# Reading a Minibinder Against the Flagellar Protein FliL

The target is FliL from *Sphingomonas endophytica*, a bacterial protein associated with the flagellar motor. The binder is a minibinder of 64 residues. No binding has been measured here: every structure and every effect below is a computed prediction.

Target sequence: MLGAAGAFTAQIVQKYQSETAQAQTSFIPVGAITIPLVMPDGRLSTYINVTAELEVSDAEAAHVGAQLPLLLNAVNMQAFRAPLSRGPDGRLPRFREIHHLIETAAAATFGRAAVRRVVVTQIAPQ

Starting design: QQFFYFKIYKFFRKKGERPEILDLEEEVDGNTTTLTVTVKDKNGNIKTYIFTFKDGVLVEVKEV

Predicted starting complex, target first:
Amino acid sequence: MLGAAGAFTAQIVQKYQSETAQAQTSFIPVGAITIPLVMPDGRLSTYINVTAELEVSDAEAAHVGAQLPLLLNAVNMQAFRAPLSRGPDGRLPRFREIHHLIETAAAATFGRAAVRRVVVTQIAPQ
Amino acid sequence: QQFFYFKIYKFFRKKGERPEILDLEEEVDGNTTTLTVTVKDKNGNIKTYIFTFKDGVLVEVKEV
């Protein structure tokens, strides 16, 4: 029982538990997001690279995955609308501002109900 | 800056978690850096952790 039957049974239980516990969500990798750090006067200070994943419902996964380029455009537009730069030397903004920018862009692109969480996995200067 | 973020994210990934980090605030006092990290878990619960680094080495993590 614990041999082959146990492994087979654990595989079935894991699949069932995953479907029940995660409430039908998937993580869509966005890849590297290049964010312009814009100063309040409109000048570009520098870029940063952020890697993120979007947790979406399974029902939205195909749609969100197909439309990721629209998200990247929305991030760029939002960065110029709400300048994040802390000064001319390219200091990084507060993390919550970076996360909020991506979250706002995702909501604008896909709607607030489509994306449950925005998981930032890496932040790097250009 | 990204040095601490990488260590904090890896701390959670080693526990098998994919937390949504909502905020990370840094306070430096001498050789001690304290990071207050706010996360949202997969169930929507908001949790706050304090990470303490001394000379770049993580020495304490506690949940508030």

The starting design meets the target with its first helix, its first strand and a few neighbouring residues. On the helix, the binder's Gln2 rests against the target's Pro125. Tyr5 lies against Phe95 and Val120, and its side chain hydrogen-bonds to the backbone of Val120. Tyr9 sits over Val119 and Thr121.

In the loop before the first strand, the binder's Arg18 covers the target's Phe27, forms a salt bridge with Glu53 and uses its own backbone to hydrogen-bond to Arg117. On the strand, Glu20 hydrogen-bonds to His99 and to the backbone of Val118, close to the like-charged Glu103. Ile21 and Leu24 rest against Phe95, and Asp23 pairs with Arg96. On the second strand, the backbone of Lys40 hydrogen-bonds to Arg117.

Each design below changes the template, meaning the best design so far. Try answering each question before reading on.

## 1. Gln2→Pro with Phe6→Lys

Would you expect Gln2→Pro and Phe6→Lys, both on the first helix, to help this binder engage the target?

Prediction: No, together they should hinder engagement, so the template stays as it is. Gln2 loses its place against the target's Pro125, and Pro2 only grazes Gln122, Ile123 and Ala124. Residue 6 has no steady target contact before or after. Nearby, Tyr5 trades Val120 for Ile123, Tyr9 gains a hydrogen bond to the backbone of Val120, and Lys40 loses its backbone bond to Arg117. Proline lacks glutamine's polar side chain, which may contribute, but the pair is not separated here.

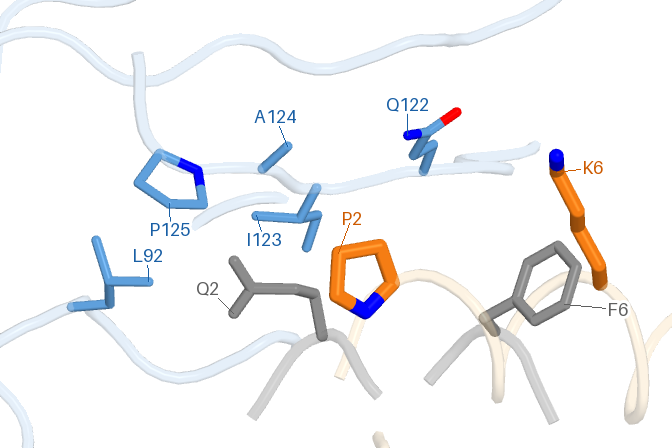
Close-up of Gln2→Pro and Phe6→Lys, with the old side chains gray, the new ones orange and the target's Leu92, Gln122, Ile123, Ala124 and Pro125 blue. These views use one predicted model apiece and draw its polar contacts as dashes; the text counts only contacts that most of the models share.

## 2. Gln1→Lys, Gln2→Ser, Arg18→His and Leu24→Ala

In a hypothetical where the template acquires these four substitutions, which direction would binding move?

Prediction: Downward, most likely, and the template is kept. Arg18 gives up the most: its contact with the target's Phe27, its salt bridge with Glu53 and its backbone bond to Arg117 all vanish, and His18 replaces none of them. Ser2 no longer reaches Pro125, and Ala24 has only a faint contact with Phe95. A plausible reading is that the shorter side chains leave gaps, though the four effects cannot be told apart.

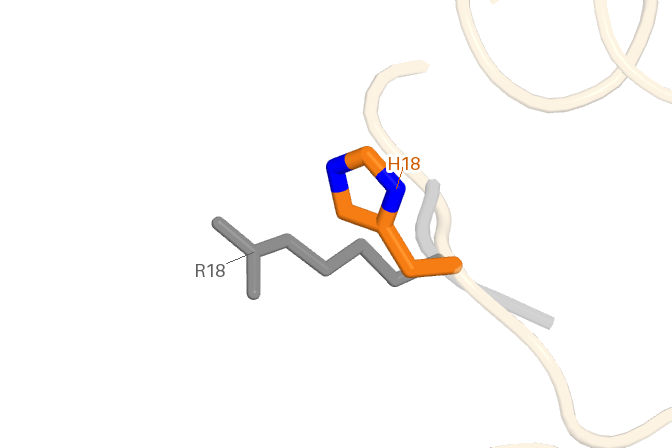
Close-up of Arg18→His, with the old binder laid onto the new pose and no target residue close enough to be drawn.

## 3. Tyr5→His, Glu20→Asp, Leu22→Tyr and Lys42→Tyr

What happens to binding in the variant carrying these four substitutions?

Prediction: It likely goes down, by a large margin, and the template does not change. In the template, Tyr5 engages Phe95 and Val120, while Glu20 engages His99, Arg117 and Val118. Leu22 and Lys42 make only light contact with the target. The variant has no reliable bound arrangement, so its new contacts cannot be read. Asp20 keeps the negative charge but is shorter than glutamate, which may matter; the design does not isolate it.

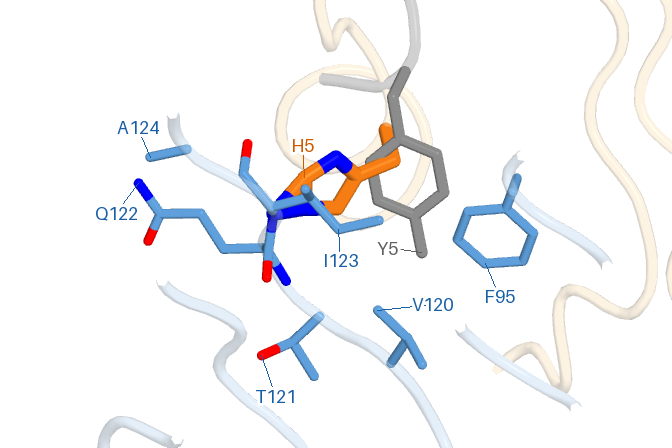
Close-up of Tyr5→His, with the target's Phe95, Val120, Thr121, Gln122, Ile123 and Ala124.

## 4. Tyr9→Phe

How would you characterise the impact of Tyr9→Phe, on the first helix, on the bound state?

Prediction: The bound state is expected to be destabilised, and the template carries on without the substitution. Tyr9 rests against the target's Val119 and Thr121; Phe9 sits by Thr121, Gln122 and Ile123 in a different overall pose. The substitution removes a hydroxyl, yet Tyr9 shows no hydrogen bond to the target in the template. The contacts therefore do not explain the loss.

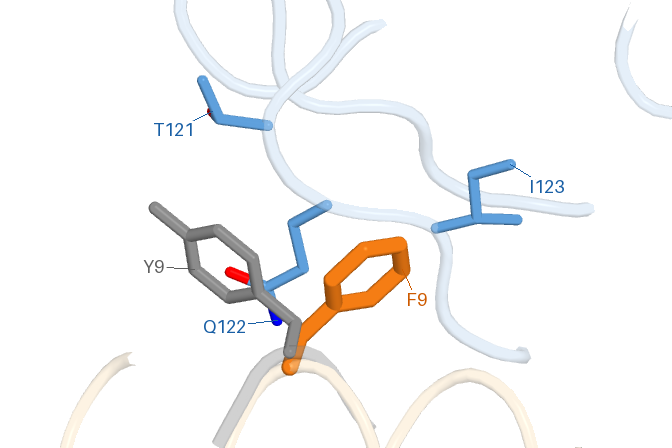
Close-up of Tyr9→Phe, with the old binder laid onto the new pose and the target's Thr121, Gln122 and Ile123 shown.

## 5. Gln2→Met

Would you expect Gln2→Met to help this binder engage the target?

Prediction: No, it should hinder engagement severely, and the template remains in place. This is a single substitution, so the effect belongs to position 2. Gln2 touches Pro125 at the edge of the interface, and with Met2 the model finds no dependable way of docking. Methionine is about as long as glutamine but not polar, so the inference is that this position benefits from a polar side chain.

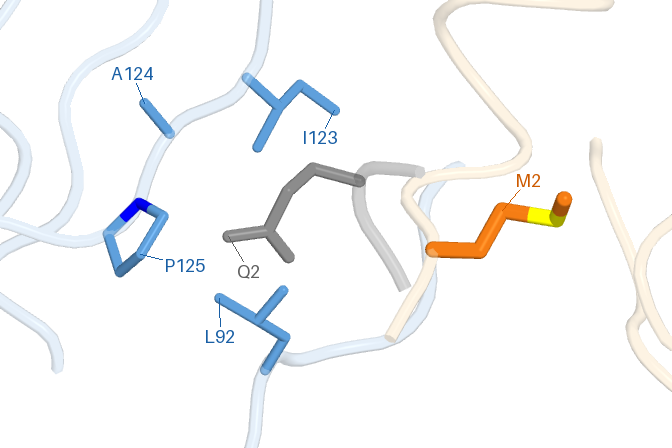
Close-up of Gln2→Met, with the variant laid onto the earlier design's pose and the target's Leu92, Ile123, Ala124 and Pro125 shown.

## 6. Gln2→Pro with Tyr9→Phe

In a hypothetical where the template acquires Gln2→Pro and Tyr9→Phe, which direction would binding move?

Prediction: Downward, most likely, so neither substitution is carried forward. Pro2 stays against the target's Pro125 this time, and Phe9 moves to Gln122 and Ile123 as the pose shifts. Glu20 even gains a salt bridge with Arg117. Against that, Tyr5 loses Phe95, Val120 and its hydrogen bond to the backbone of Val120, finding only Ile123. The lost Tyr5 contacts may outweigh the gains, but that is an inference.

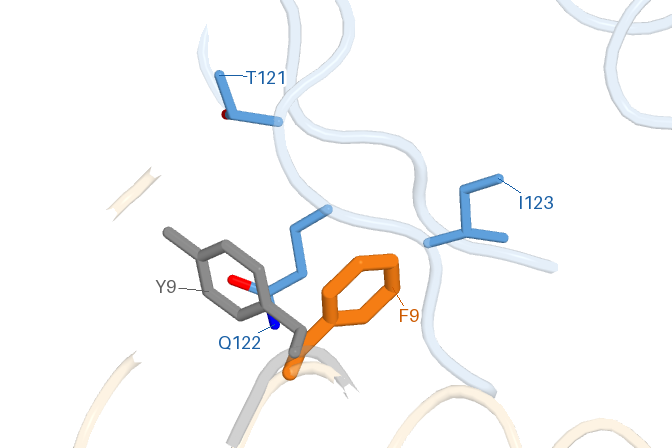
Close-up of Tyr9→Phe, with the old binder laid onto the new pose and the target's Thr121, Gln122 and Ile123 shown.

## 7. Gln1→Met, Glu20→Gln, Lys40→Thr and Asp41→Ala

What happens to binding in the variant carrying these four substitutions?

Prediction: It likely falls a long way, and the template is unchanged. Glu20 is the best-connected of the four, reaching His99, Arg117 and Val118 on the target. Lys40 contributes a backbone bond to Arg117, while Gln1 and Asp41 are marginal. The variant's pose is too uncertain to interpret. Gln20 is close to glutamate in size but lacks its charge, a possible factor beside positively charged Arg117.

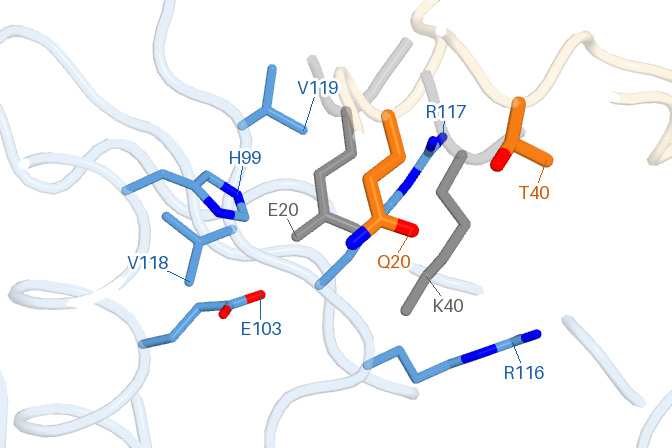
Close-up of Glu20→Gln and Lys40→Thr, with the target's His99, Glu103, Arg116, Arg117, Val118 and Val119.

## 8. Tyr5→Gln, Glu20→Ala, Leu24→Tyr and Lys42→Phe

How would you characterise the impact of these four substitutions on the bound state?

Prediction: The bound state is expected to be strongly destabilised, and the template holds. Tyr5 and Leu24 both lie against the target's Phe95, Glu20 spans His99 to Val118, and Lys42 only skims Arg117. None of the replacements can be placed with confidence. Ala20 removes both the charge and the length of glutamate, which probably hurts, though three other substitutions share the result.

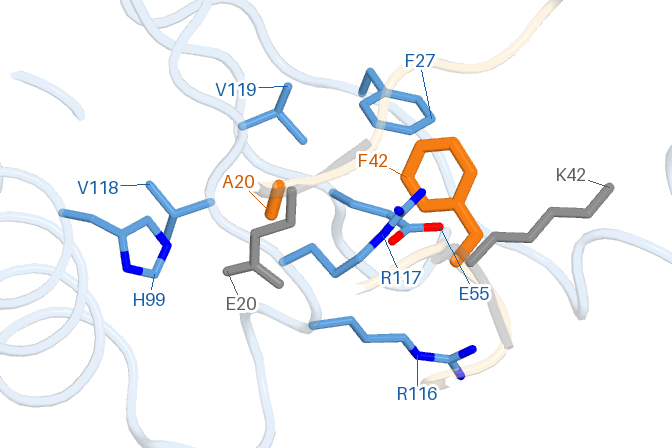
Close-up of Glu20→Ala and Lys42→Phe, with the variant laid onto the earlier design's pose and the target's Phe27, Glu55, His99, Arg116, Arg117, Val118 and Val119 shown.

## 9. Glu20→Tyr

Would you expect Glu20→Tyr, on the first strand, to help this binder engage the target?

Prediction: No, it should hinder engagement badly, leaving the template as before. Here position 20 is tested alone. Glu20 bonds to His99 and to the backbone of Val118, and also lies against Arg117; with Tyr20, no trustworthy complex emerges. Tyrosine is bulkier and carries no negative charge, and either difference could be responsible.

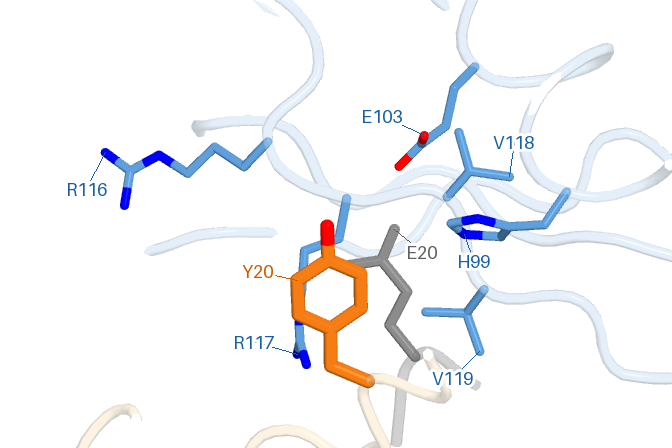
Close-up of Glu20→Tyr, with the target's His99, Glu103, Arg116, Arg117, Val118 and Val119.

## 10. Lys7→Gln with Tyr9→Phe

In a hypothetical where the template acquires Lys7→Gln and Tyr9→Phe, which direction would binding move?

Prediction: Sharply downward, most likely, and the template stands. Lys7 has no steady contact with the target, while Tyr9 rests against Val119 and Thr121. The model cannot place the variant convincingly. The contacts do not show why this pair should fare so poorly.

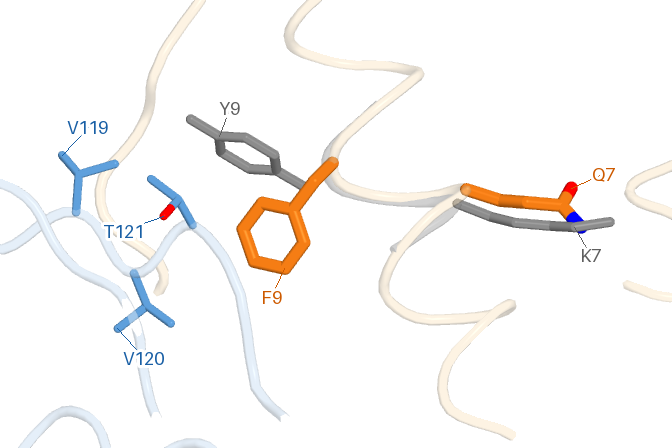
Close-up of Lys7→Gln and Tyr9→Phe, with the variant laid onto the earlier design's pose and the target's Val119, Val120 and Thr121 shown.

## 11. Phe4→Leu, Phe6→Lys, Ile8→Val and Tyr9→Phe

What happens to binding in the variant carrying these four first-helix substitutions?

Prediction: It likely goes up, and this design becomes the new template. Phe9 now lies against the target's Phe95, Thr121 and Gln122, where Tyr9 met Val119 and Thr121. Tyr5 loses Val120 and the bond to its backbone. Residues 4, 6 and 8 touch nothing steadily on the target, before or after. The aromatic Phe9 suits a place beside Phe95, but the contacts do not show how the other three contribute.

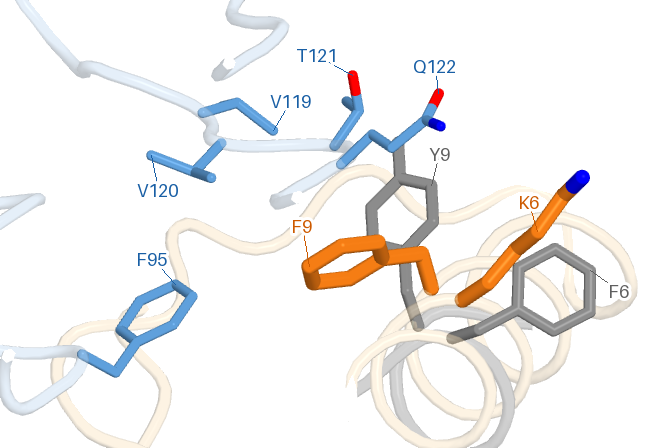
Close-up of Phe6→Lys and Tyr9→Phe, with the target's Phe95, Val119, Val120, Thr121 and Gln122.

## 12. Asp23→Trp with Leu24→Phe

How would you characterise the impact of Asp23→Trp and Leu24→Phe, neighbours on the first strand, on the bound state?

Prediction: The bound state is expected to be heavily destabilised, so the template from design 11 is retained. There, Asp23 lies against the target's Arg96 and Leu24 against Phe95. Neither new aromatic residue can be placed reliably. Trp23 gives up a negative charge beside a positive arginine, a likely cost, although Phe24 may share the blame.

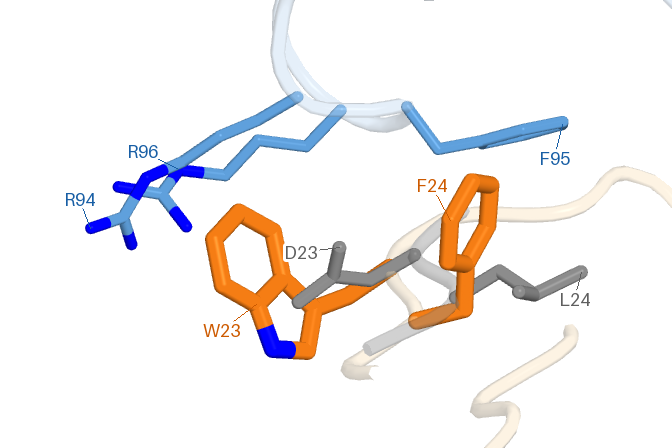
Close-up of Asp23→Trp and Leu24→Phe, with the variant laid onto the earlier design's pose and the target's Arg94, Phe95 and Arg96 shown.

## 13. Pro19→Gln with Asp23→Trp

Would you expect Pro19→Gln and Asp23→Trp to help this binder engage the target?

Prediction: No, they should hinder engagement greatly, and the template is not replaced. Pro19, in the loop, has slight contact with the target's Arg117 and Val119; Asp23 again faces Arg96. The variant yields no dependable interface. The lost charge at position 23 could again be a factor, but Gln19 came with it.

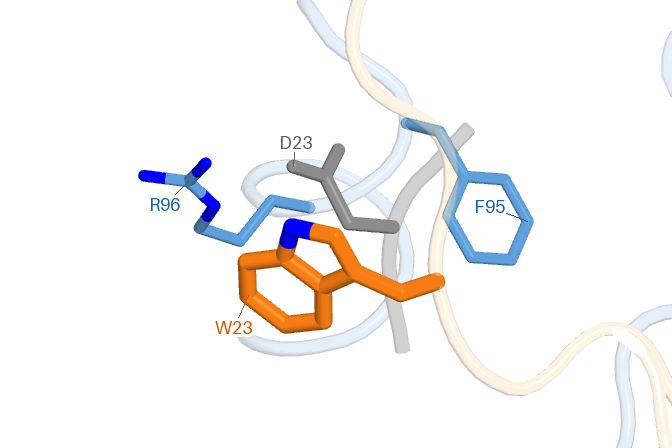
Close-up of Asp23→Trp, with the target's Phe95 and Arg96.

## 14. Lys7→Gln

In a hypothetical where the template acquires Lys7→Gln alone, which direction would binding move?

Prediction: Upward, most likely, and the variant becomes the template. Residue 7 has no steady target contact as lysine or as glutamine. The one gain is elsewhere: the binder's Gln1 settles against Leu92. Whether that accounts for the improvement is unclear. The same substitution appears in design 10 with a very different result, so its effect seems to depend on the surrounding sequence.

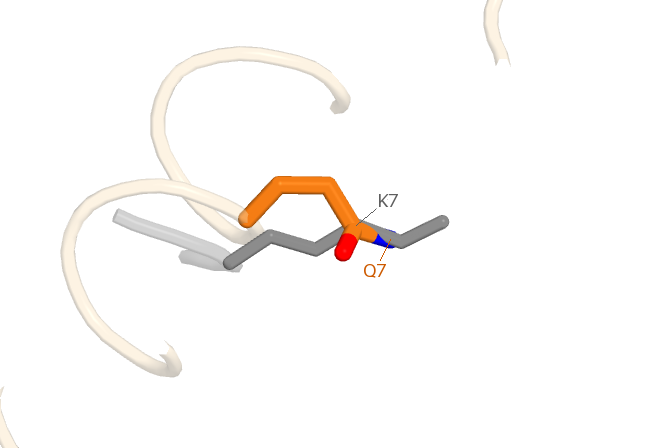
Close-up of Lys7→Gln, with no target residue close enough to be drawn.

## 15. Glu20→Asp, Ile21→Val, Leu24→Gly and Asp41→Trp

What happens to binding in the variant carrying these four substitutions?

Prediction: It likely drops steeply, and the template from design 14 is kept. Glu20 holds His99 and Val118, Ile21 and Leu24 cover Phe95, and Asp41 has minor contact with Arg117. No credible pose survives. Three of the replacements are smaller than the originals, so lost reach and lost nonpolar cover are plausible causes, not separable ones.

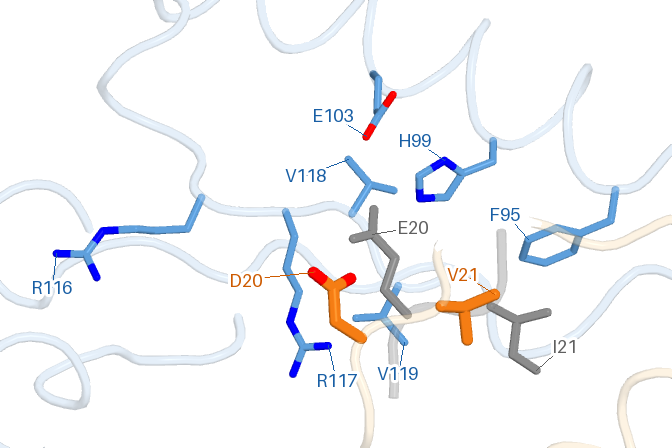
Close-up of Glu20→Asp and Ile21→Val, with the target's Phe95, His99, Glu103, Arg116, Arg117, Val118 and Val119.

## 16. Gln2→Ile, Asp23→Ala, Leu24→Tyr and Asp41→Gln

How would you characterise the impact of these four substitutions on the bound state?

Prediction: The bound state is expected to be profoundly destabilised, and the template persists. In it, Gln2 touches Pro125, Asp23 has a salt bridge with Arg96, Leu24 lies against Phe95 and Asp41 brushes Arg117. The variant's binding arrangement is unresolved. Ala23 cannot form a salt bridge, which likely contributes, but no single substitution can be held accountable.

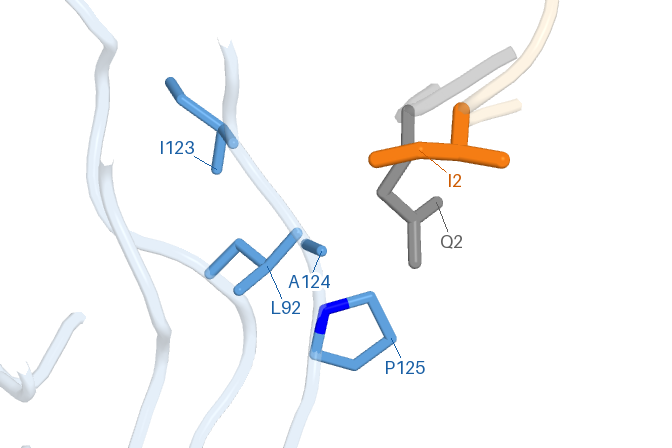
Close-up of Gln2→Ile, with the variant laid onto the earlier design's pose and the target's Leu92, Ile123, Ala124 and Pro125 shown.

## 17. Glu27→Lys with Val37→Ala

Would you expect Glu27→Lys, on the first strand, and Val37→Ala, on the second, to help this binder engage the target?

Prediction: Yes, together they should help, and the pair is carried forward. Neither position has a steady target contact before or after, and no other contact is seen to change. The interface therefore offers no explanation, and the two contributions remain unseparated.

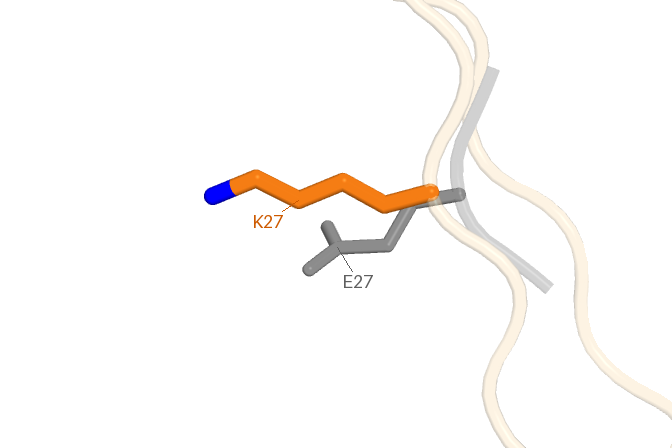
Close-up of Glu27→Lys, with no target residue close enough to be drawn.

## The best design and what this target wants

Design 17 is the best overall, and it is predicted to bind far better than the starting design.

Final design: QQFLYKQVFKFFRKKGERPEILDLEEKVDGNTTTLTATVKDKNGNIKTYIFTFKDGVLVEVKEV

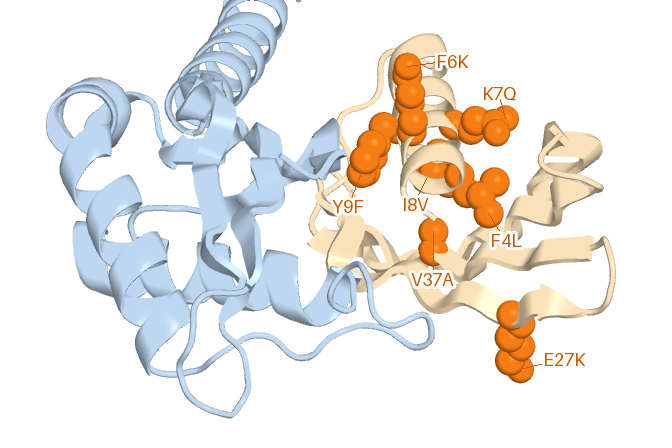
The whole final complex, with the target pale blue, the binder pale orange and the side chains that differ from the start shown as orange spheres.

The predictions favor keeping Glu20. Tyrosine alone is predicted to be very damaging there, and every design with aspartate, glutamine or alanine also falls far, though always with companions. A negative side chain of glutamate's length fits all these results.

Position 2 favors glutamine against the target's Pro125. Methionine alone is strongly disfavored, and proline, serine and isoleucine appear only in designs predicted to be worse.

Around the target's Phe95, the predictions favor keeping Tyr5, Ile21 and Leu24: one aromatic and two nonpolar side chains. Asp23 suits Arg96, and Arg18 suits Phe27 and Glu53. Replacements at these five positions appear only in losing designs, but never alone, so the advice is cautious. Glu25, never varied, forms a salt bridge with Arg94 in the final design.

Position 9 accepts phenylalanine only in some contexts. It is predicted to hurt alone, yet belongs to the improved combination of design 11, and in the final design it lies against Phe95, Val120, Thr121 and Gln122.

What to avoid, then, is disturbing the charged and nonpolar contacts of the first strand, or swapping Gln2 for a nonpolar residue. Gains are predicted instead from designs that leave those contacts in place, often through changes at positions that do not touch the target, for reasons the contacts do not reveal.